Engineer: The site is mostly helix surface, where leucines and small alanines lie among aromatic rings and a few polar groups. How does a binder cover such uneven, greasy ground without crowding it or burying a polar group unpaired?

Analyst: That is the problem this DinB family protein from Alteribacter poses for a 66-residue minibinder. Every structure and outcome here is a computed prediction, with no assay behind it.

Engineer: The target sequence is: MKTDLLTVKYAMQKLLKETFEGPGKNEIYFTDPGPGAGLLETIERINAREASMILPSSQASIAAHVHHTLYHLQVMNAGLLNEDRQVDWSLSWKIHEVDEGTWQAFKSQLKEEYDSFNETLEKIEWTEQQTLYASAALAHCAYHLGSLKQLIAQLP

The starting binder, our first template, is: SFFDFFEDFRRNDQGRRLAFRALFTVAEALRGEGDDEKDRLLDEMERALRNRDYELFMRLFREFLQ

Predicted starting complex, target first:
Amino acid sequence: MKTDLLTVKYAMQKLLKETFEGPGKNEIYFTDPGPGAGLLETIERINAREASMILPSSQASIAAHVHHTLYHLQVMNAGLLNEDRQVDWSLSWKIHEVDEGTWQAFKSQLKEEYDSFNETLEKIEWTEQQTLYASAALAHCAYHLGSLKQLIAQLP
Amino acid sequence: SFFDFFEDFRRNDQGRRLAFRALFTVAEALRGEGDDEKDRLLDEMERALRNRDYELFMRLFREFLQ
């Protein structure tokens, strides 16, 4: 288990970095190559009007998907720290339209939570539960990376 | 549960594909050498992905982490 714990941390950090920042030049683990491959760059050029549109592949806007990704990551971060947190998944989907100030705040908060999550991965004691929480966060963020790329491709 | 977000995975094949590829990559990274049981679980997980049997994949993934 000790060797698995070091490997677990490394794997999670590398895969989460690929999800948020995109693959390295010679290091692609699971994403498709191309411009804007990570979450942060994928949403960078989207303005609030575009983020508020309802597009063919989802009943939720880009802004709703980003807010939901942020909320889930916050919940998983708290879970990794063994913090009790009341969770209401319907609140994670309450966002529909955003103004520019709110949209910029969501993008900044997602970056900040990603940074905080990496700090958590460095300092926690790894157990099976922590591995499951980190895996859930990774899978969920990877899911929304794929869904956001599809939504952005549908922008006029 | 920690995968309760799967009910949010509606009709987005691209998102599902990336999510489960990421989890399979985690399992591959954690396999270690000379572990026949983990090798078997990885083979079964890969087959589950090819069959789009995501419930089976998650059961195998949980078993793999034990």

All substitutions are in the binder. What about isoleucine in place of Leu23, in helix 2, and glutamate in place of Lys38, in helix 3?

Analyst: The mutant ranks lower. Leu23 touches target Ser135 and Ala139, whereas isoleucine keeps only Ala139, and Glu38 merely grazes the target. Branching near the backbone may fit poorly at 23, but the two effects aren't separable.

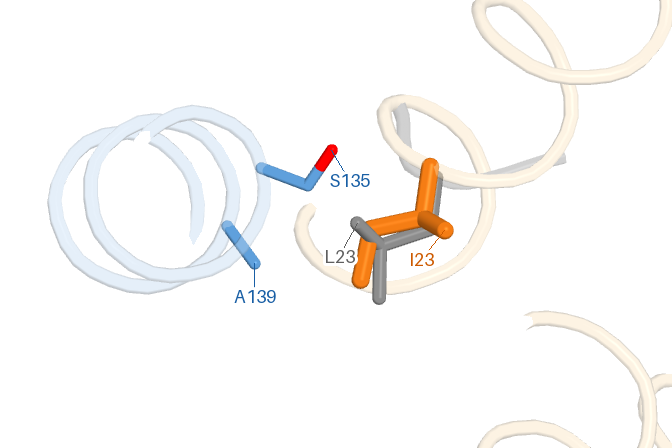
Isoleucine in place of Leu23 near target Ser135 and Ala139, with the old side chain gray, the new one orange and target residues blue. The close-ups each come from a single predicted structure, whose polar contacts are dashed; the discussion ignores those that don't recur across predictions.

Engineer: Tyrosine in place of Phe9, in helix 1, and isoleucine in place of Leu30, in helix 2?

Analyst: Predicted binding is essentially unchanged, so the template stays. Phe9 lies against target His140 and Tyr143, while tyrosine only brushes Ser58. The binder's Phe6 picks up Tyr143, perhaps compensating. Ile30 covers target Thr7 and Val8 as leucine does.

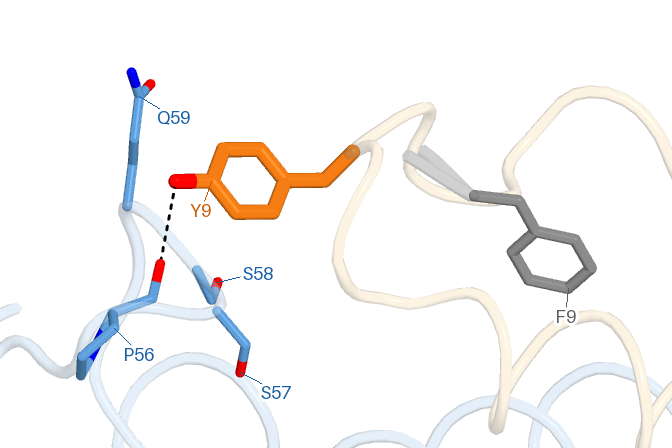
Tyrosine in place of Phe9 near target Pro56, Ser57, Ser58 and Gln59, with the old binder laid onto the new pose.

Engineer: Serine in place of Thr25, in helix 2, and phenylalanine in place of Leu65, in helix 4?

Analyst: This pair is superior by the score and becomes the template. Ser25 still meets target Leu15, and Phe65 keeps target Thr131 but loses Leu132. The binder's Val26 now reaches Leu15 too, so helix 2 may sit more snugly, though the contacts don't clearly explain the gain.

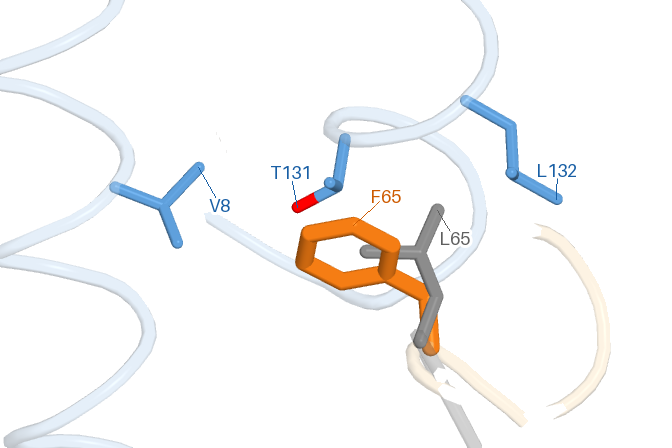
Phenylalanine in place of Leu65, with target Val8, Thr131 and Leu132.

Engineer: Serine in place of Phe5, in helix 1, and alanine in place of Leu23?

Analyst: Predicted affinity decreases sharply. Phe5 covers target His72, Ala136 and His140, and Leu23 covers Ser135 and Ala139; neither small replacement holds a steady contact. Removing that much nonpolar surface probably leaves hollows, though I can't divide the loss between them.

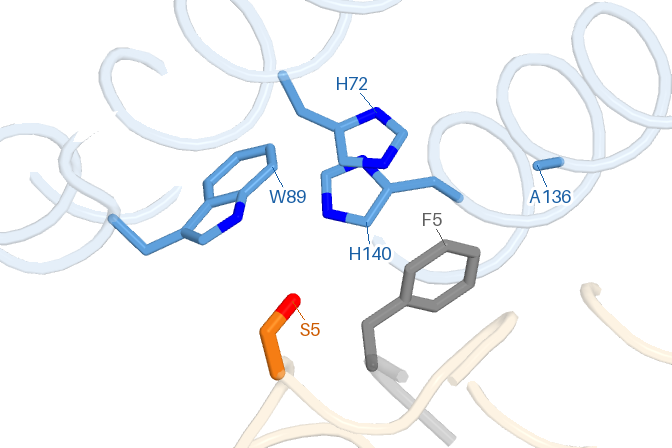
Serine in place of Phe5, with target His72, Trp89, Ala136 and His140.

Engineer: Glycine in place of Ser25, and glutamine in place of the loop residue Glu33?

Analyst: The mutant ranks about level and isn't kept. Glutamine turns a like-charge encounter with target Asp4 into a hydrogen bond, while glycine nearly loses target Leu15. The effects may cancel, or both may be small.

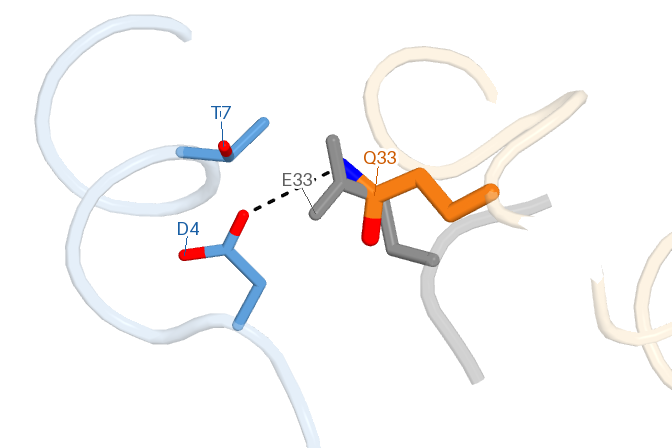
Glutamine in place of Glu33, with target Asp4 and Thr7.

Engineer: Methionine in place of Phe5, and serine in place of Ala22, in helix 2?

Analyst: By the model, it is about as likely to bind. Methionine loses target His72 but retains Ala136 and His140, suggesting that nonpolar bulk can serve here without a ring. Ser22 is small enough to fit against target Phe30 and Leu138, as alanine does.

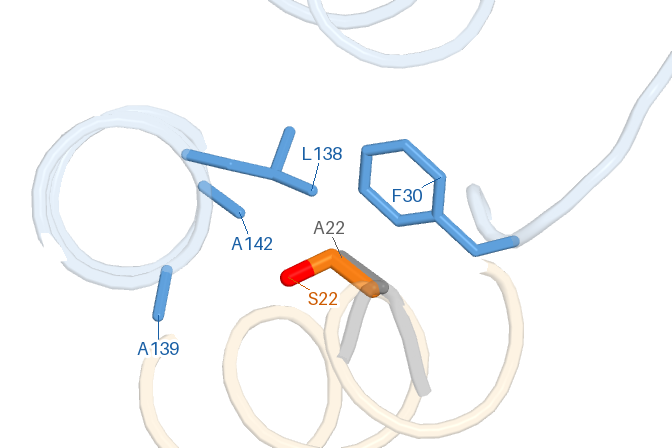
Serine in place of Ala22, with target Phe30, Leu138, Ala139 and Ala142.

Engineer: Methionine in place of Arg11, in helix 1, and methionine in place of Ala19, in helix 2?

Analyst: The ranking hardly moves. Position 11 only skims the target either way, and Met19 meets the same target Ala139 and Tyr143 as alanine. The longer chain seems to be accommodated without finding new partners.

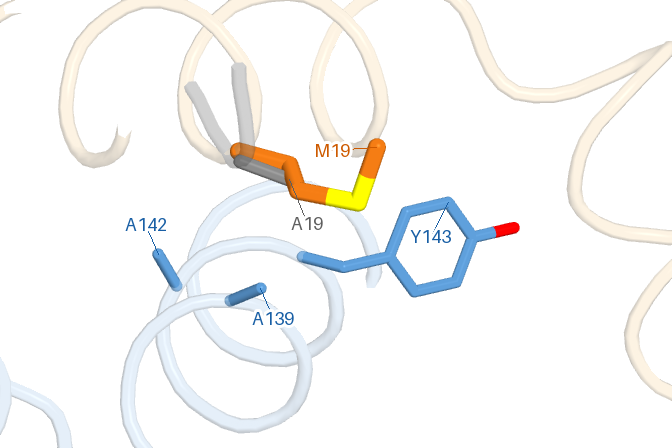
Methionine in place of Ala19, with target Ala139, Ala142 and Tyr143.

Engineer: Proline in place of Phe2, in the opening loop, and leucine in place of Val26, in helix 2?

Analyst: Predicted binding is improved, and both enter the template. Pro2 keeps target Leu132 and Tyr133 and adds Ala136; Leu26 keeps target Met12 and Leu15 and adds Ala11. The binder's Ser25 also gains a hydrogen bond to the backbone of target Tyr29. Leucine's reach and proline's rigidity could each help.

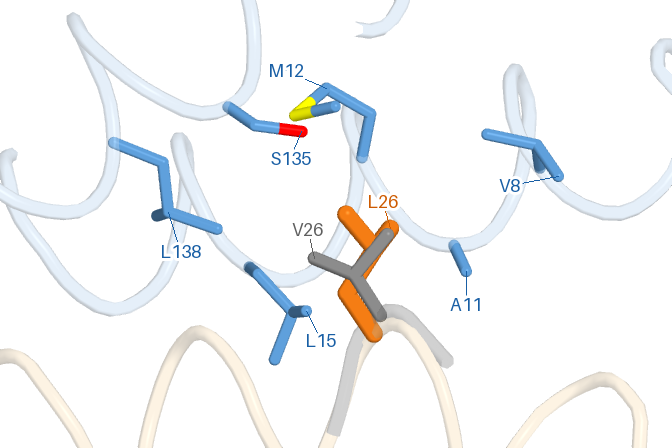
Leucine in place of Val26, with target Val8, Ala11, Met12, Leu15, Ser135 and Leu138.

Engineer: Glutamine in place of Phe9, and lysine in place of Arg21, in helix 2?

Analyst: Predicted affinity holds roughly steady. Gln9 loses target His140 but stays against Tyr143, with a backbone hydrogen bond. Lys21 still touches target Phe30, but lacks arginine's hydrogen bond to that backbone and its salt bridge with Asp32. Those links may be worth little, since water competes for such groups.

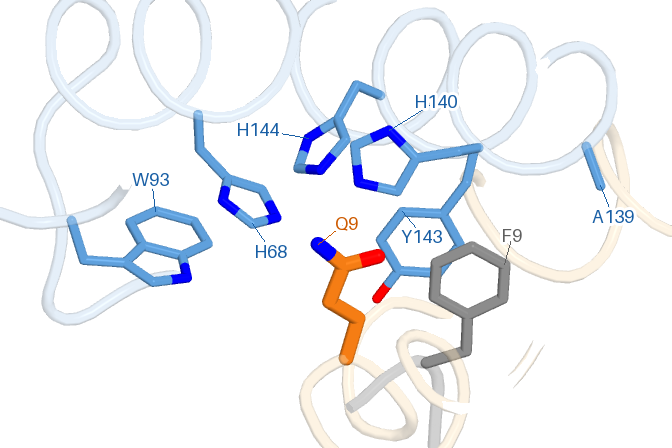
Glutamine in place of Phe9, with target His68, Trp93, Ala139, His140, Tyr143 and His144.

Engineer: Histidine in place of Gly15, in helix 2, and isoleucine in place of the loop residue Asp35?

Analyst: The result is inferior by the score. Glycine scarcely meets the target, whereas histidine presses against its Tyr143 and hydrogen-bonds to Ser147, Gln150 and the Gly146 backbone. Yet the binder's Asn12 and Gln14 lose contacts there, which suggests crowding. Ile35 also gives up aspartate's contact with target Met1, so either substitution could be responsible.

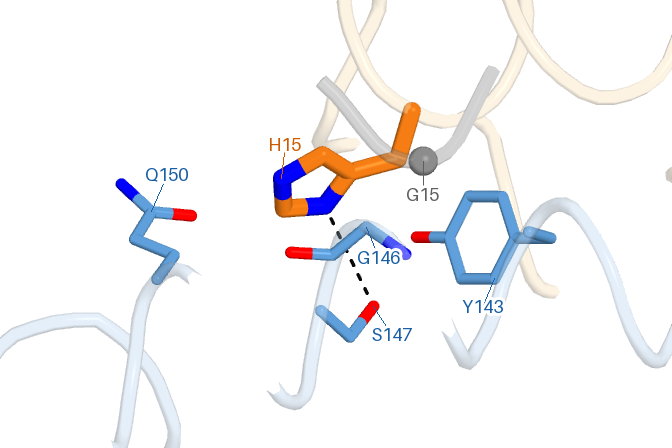
Histidine in place of Gly15, with target Tyr143, Gly146, Ser147 and Gln150.

Engineer: Valine in place of Phe9, and methionine in place of Leu23?

Analyst: It ranks alongside the template. Val9 keeps target Tyr143 without His140, and Met23 keeps Ala139 without Ser135. Isoleucine also loses Ser135, so that loss alone is unlikely to explain its mutant's lower rank; flexible methionine may simply fit more easily.

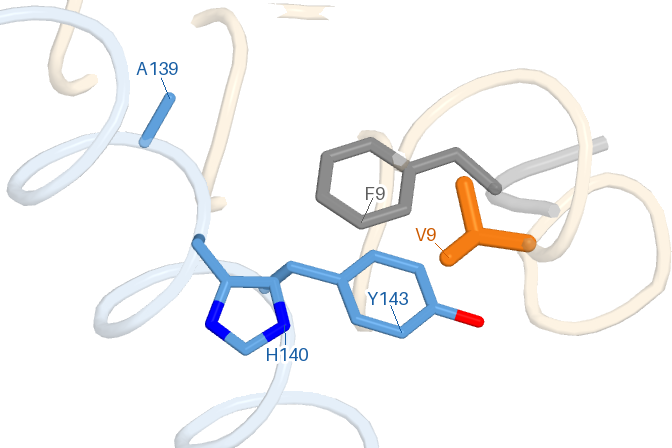
Valine in place of Phe9, with target Ala139, His140 and Tyr143.

Engineer: Serine in place of Gln14, in helix 2, and alanine in place of Ser25?

Analyst: There is no real change in predicted binding. Ser14 largely withdraws from target Gly146, and Ala25 keeps target Leu15 but has no hydrogen bond to the Tyr29 backbone. Neither lost interaction looks essential.

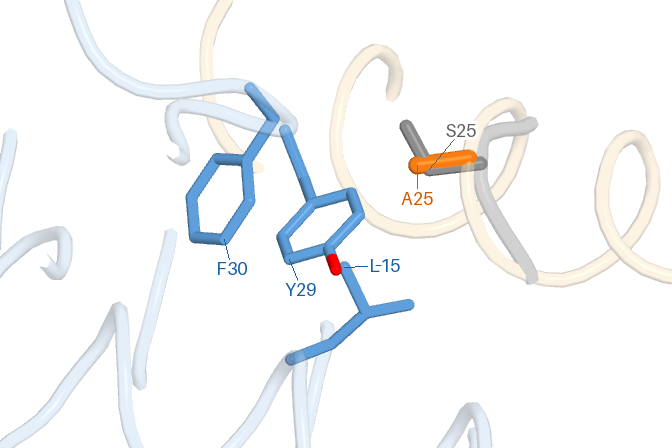
Alanine in place of Ser25, with target Leu15, Tyr29 and Phe30.

Engineer: Asparagine in place of Asp35, and histidine in place of Phe64, in helix 4?

Analyst: The model makes this mutant less likely to bind. Asn35 loses target Met1, as isoleucine does, hinting that aspartate is useful here. Position 64 only grazes target Thr3 either way, though a polar histidine might disturb the binder's own packing.

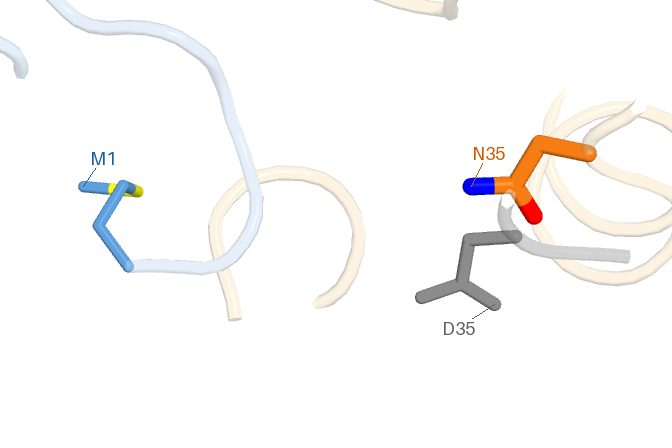
Asparagine in place of Asp35, with target Met1.

Engineer: Aspartate in place of Glu33, and leucine in place of Phe61, in helix 4?

Analyst: Predicted binding is reduced. Asp33 leaves a negative charge near target Asp4, while Leu61 lacks the ring's contact with target Ser135. The binder's Phe65 also loses target Thr131. I suspect a looser helix 4, although position 61 isn't changed alone.

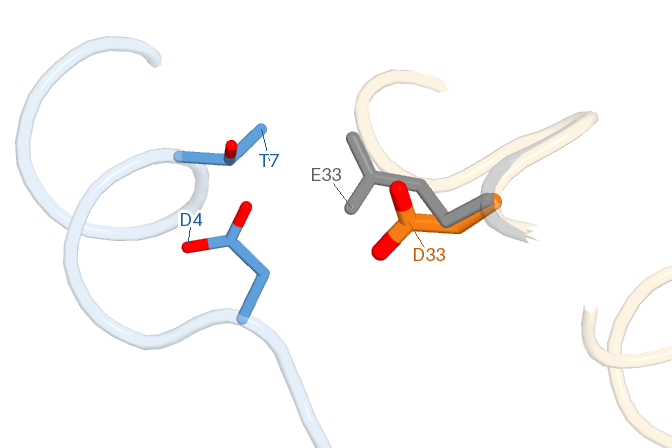
Aspartate in place of Glu33, with target Asp4 and Thr7.

Engineer: Lysine in place of Pro2, and phenylalanine in place of Asp8, in helix 1?

Analyst: By the score, it is comparable to the template. Lysine keeps target Tyr133 but loses Leu132 and Ala136. Asp8 hardly reaches the target, whereas Phe8 lies against its His68 and His140. One patch of contact may be traded for another.

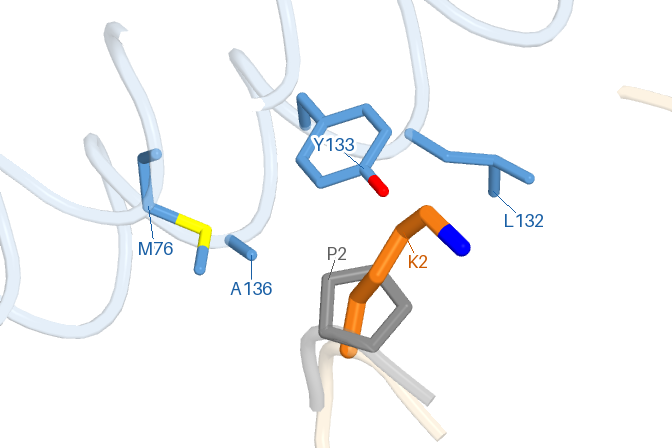
Lysine in place of Pro2, with target Met76, Leu132, Tyr133 and Ala136.

Engineer: Glutamate in place of Arg16 and alanine in place of Arg17, both in helix 2?

Analyst: Predicted affinity is about the same. Glu16 still rests against target Tyr143 despite the reversed charge, and Ala17 forfeits a salt bridge with target Asp32. Positive charge appears dispensable at these positions.

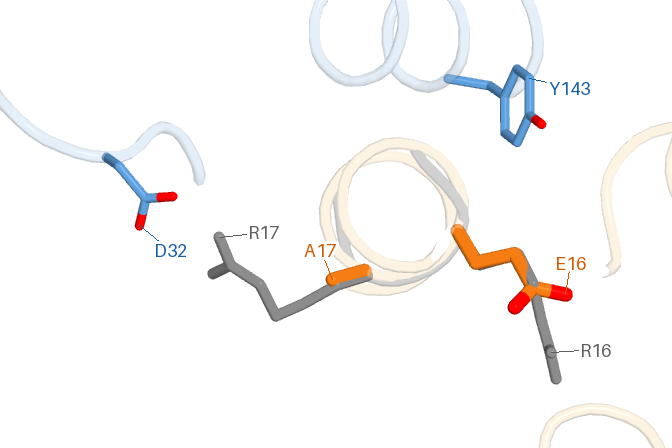
Glutamate in place of Arg16 and alanine in place of Arg17, with target Asp32 and Tyr143.

Engineer: Methionine in place of Phe9, and leucine in place of Ala29, in helix 2?

Analyst: This mutant ranks higher and becomes the template. Ala29 only brushes target Thr7 and Ala11, while leucine reaches Ala11, Leu15 and Tyr29. Met9 keeps target Tyr143 and drops His140. Since other mutants at 9 rank level, leucine's added nonpolar contact is the likelier cause, though it isn't isolated.

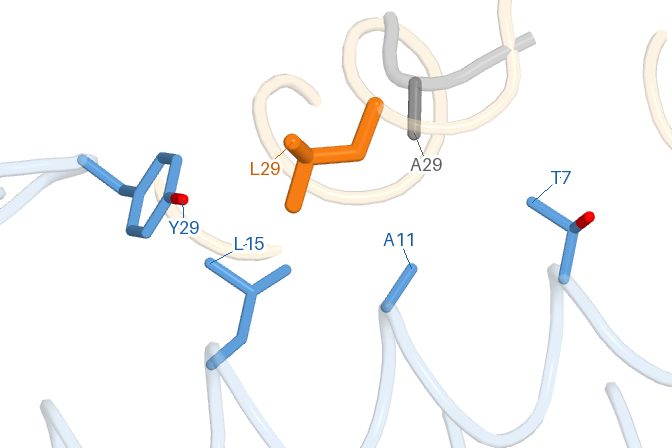
Leucine in place of Ala29, with target Thr7, Ala11, Leu15 and Tyr29.

Engineer: Methionine in place of Leu18, in helix 2, and serine in place of the terminal Gln66?

Analyst: Predicted binding is effectively unchanged. Met18 keeps leucine's contacts with target Phe30, Ala142 and Leu145 and adds Gly146, so either nonpolar chain seems to suit. Position 66 stays at the fringe, by target Glu128.

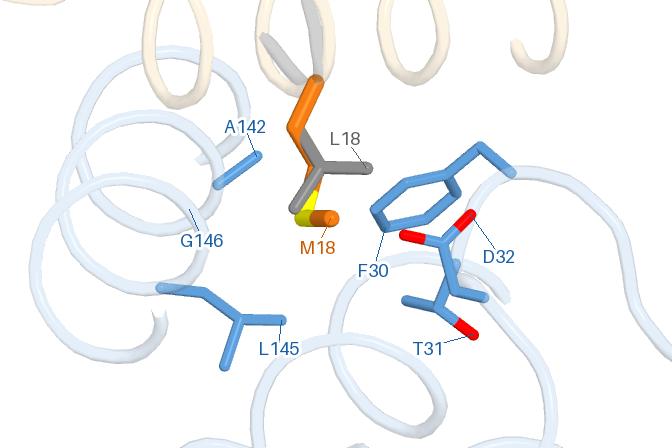
Methionine in place of Leu18, with target Phe30, Thr31, Asp32, Ala142, Leu145 and Gly146.

Engineer: Which design is best overall?

Analyst: The template carrying Pro2, Met9, Ser25, Leu26, Leu29 and Phe65. It ranks far higher than the start, and its predicted interface is confident.

Its sequence is: SPFDFFEDMRRNDQGRRLAFRALFSLAELLRGEGDDEKDRLLDEMERALRNRDYELFMRLFREFFQ

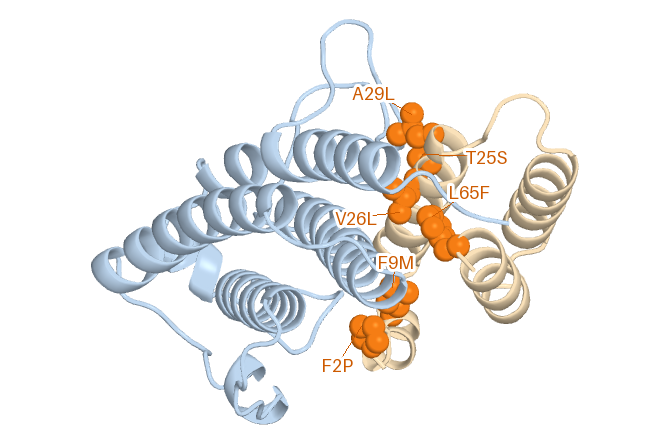
The whole final complex, with the target pale blue, the binder pale orange and side chains that differ from the start as orange spheres.

Engineer: What does this target want from a binder?

Analyst: The predictions favor a broad nonpolar face built on helix 2. Binder Leu26, Leu29 and Leu30 cover the target's stretch from Thr7 to Leu15. Leucine or methionine suits 18, against target Phe30 and Leu145, and 23, against target Ala139. Small residues serve at 22 and 25.

On the flanks, they favor phenylalanine or methionine at 5, over target Ala136 and His140, with Pro2 beside target Leu132 and Tyr133, and Phe61 and Phe65 against target Ser135 and Thr131. Position 9 is permissive, and the salt bridges to target Asp32 appear individually expendable.

Above all, they argue against shrinking 5 and 23 together. More tentatively, because substitutions come in pairs, they disfavor isoleucine at 23, bulk at 15, and replacing Asp35 or Phe61. Extra hydrogen bonds alone don't reliably raise predicted affinity, and well-fitted nonpolar contact looks the better guide.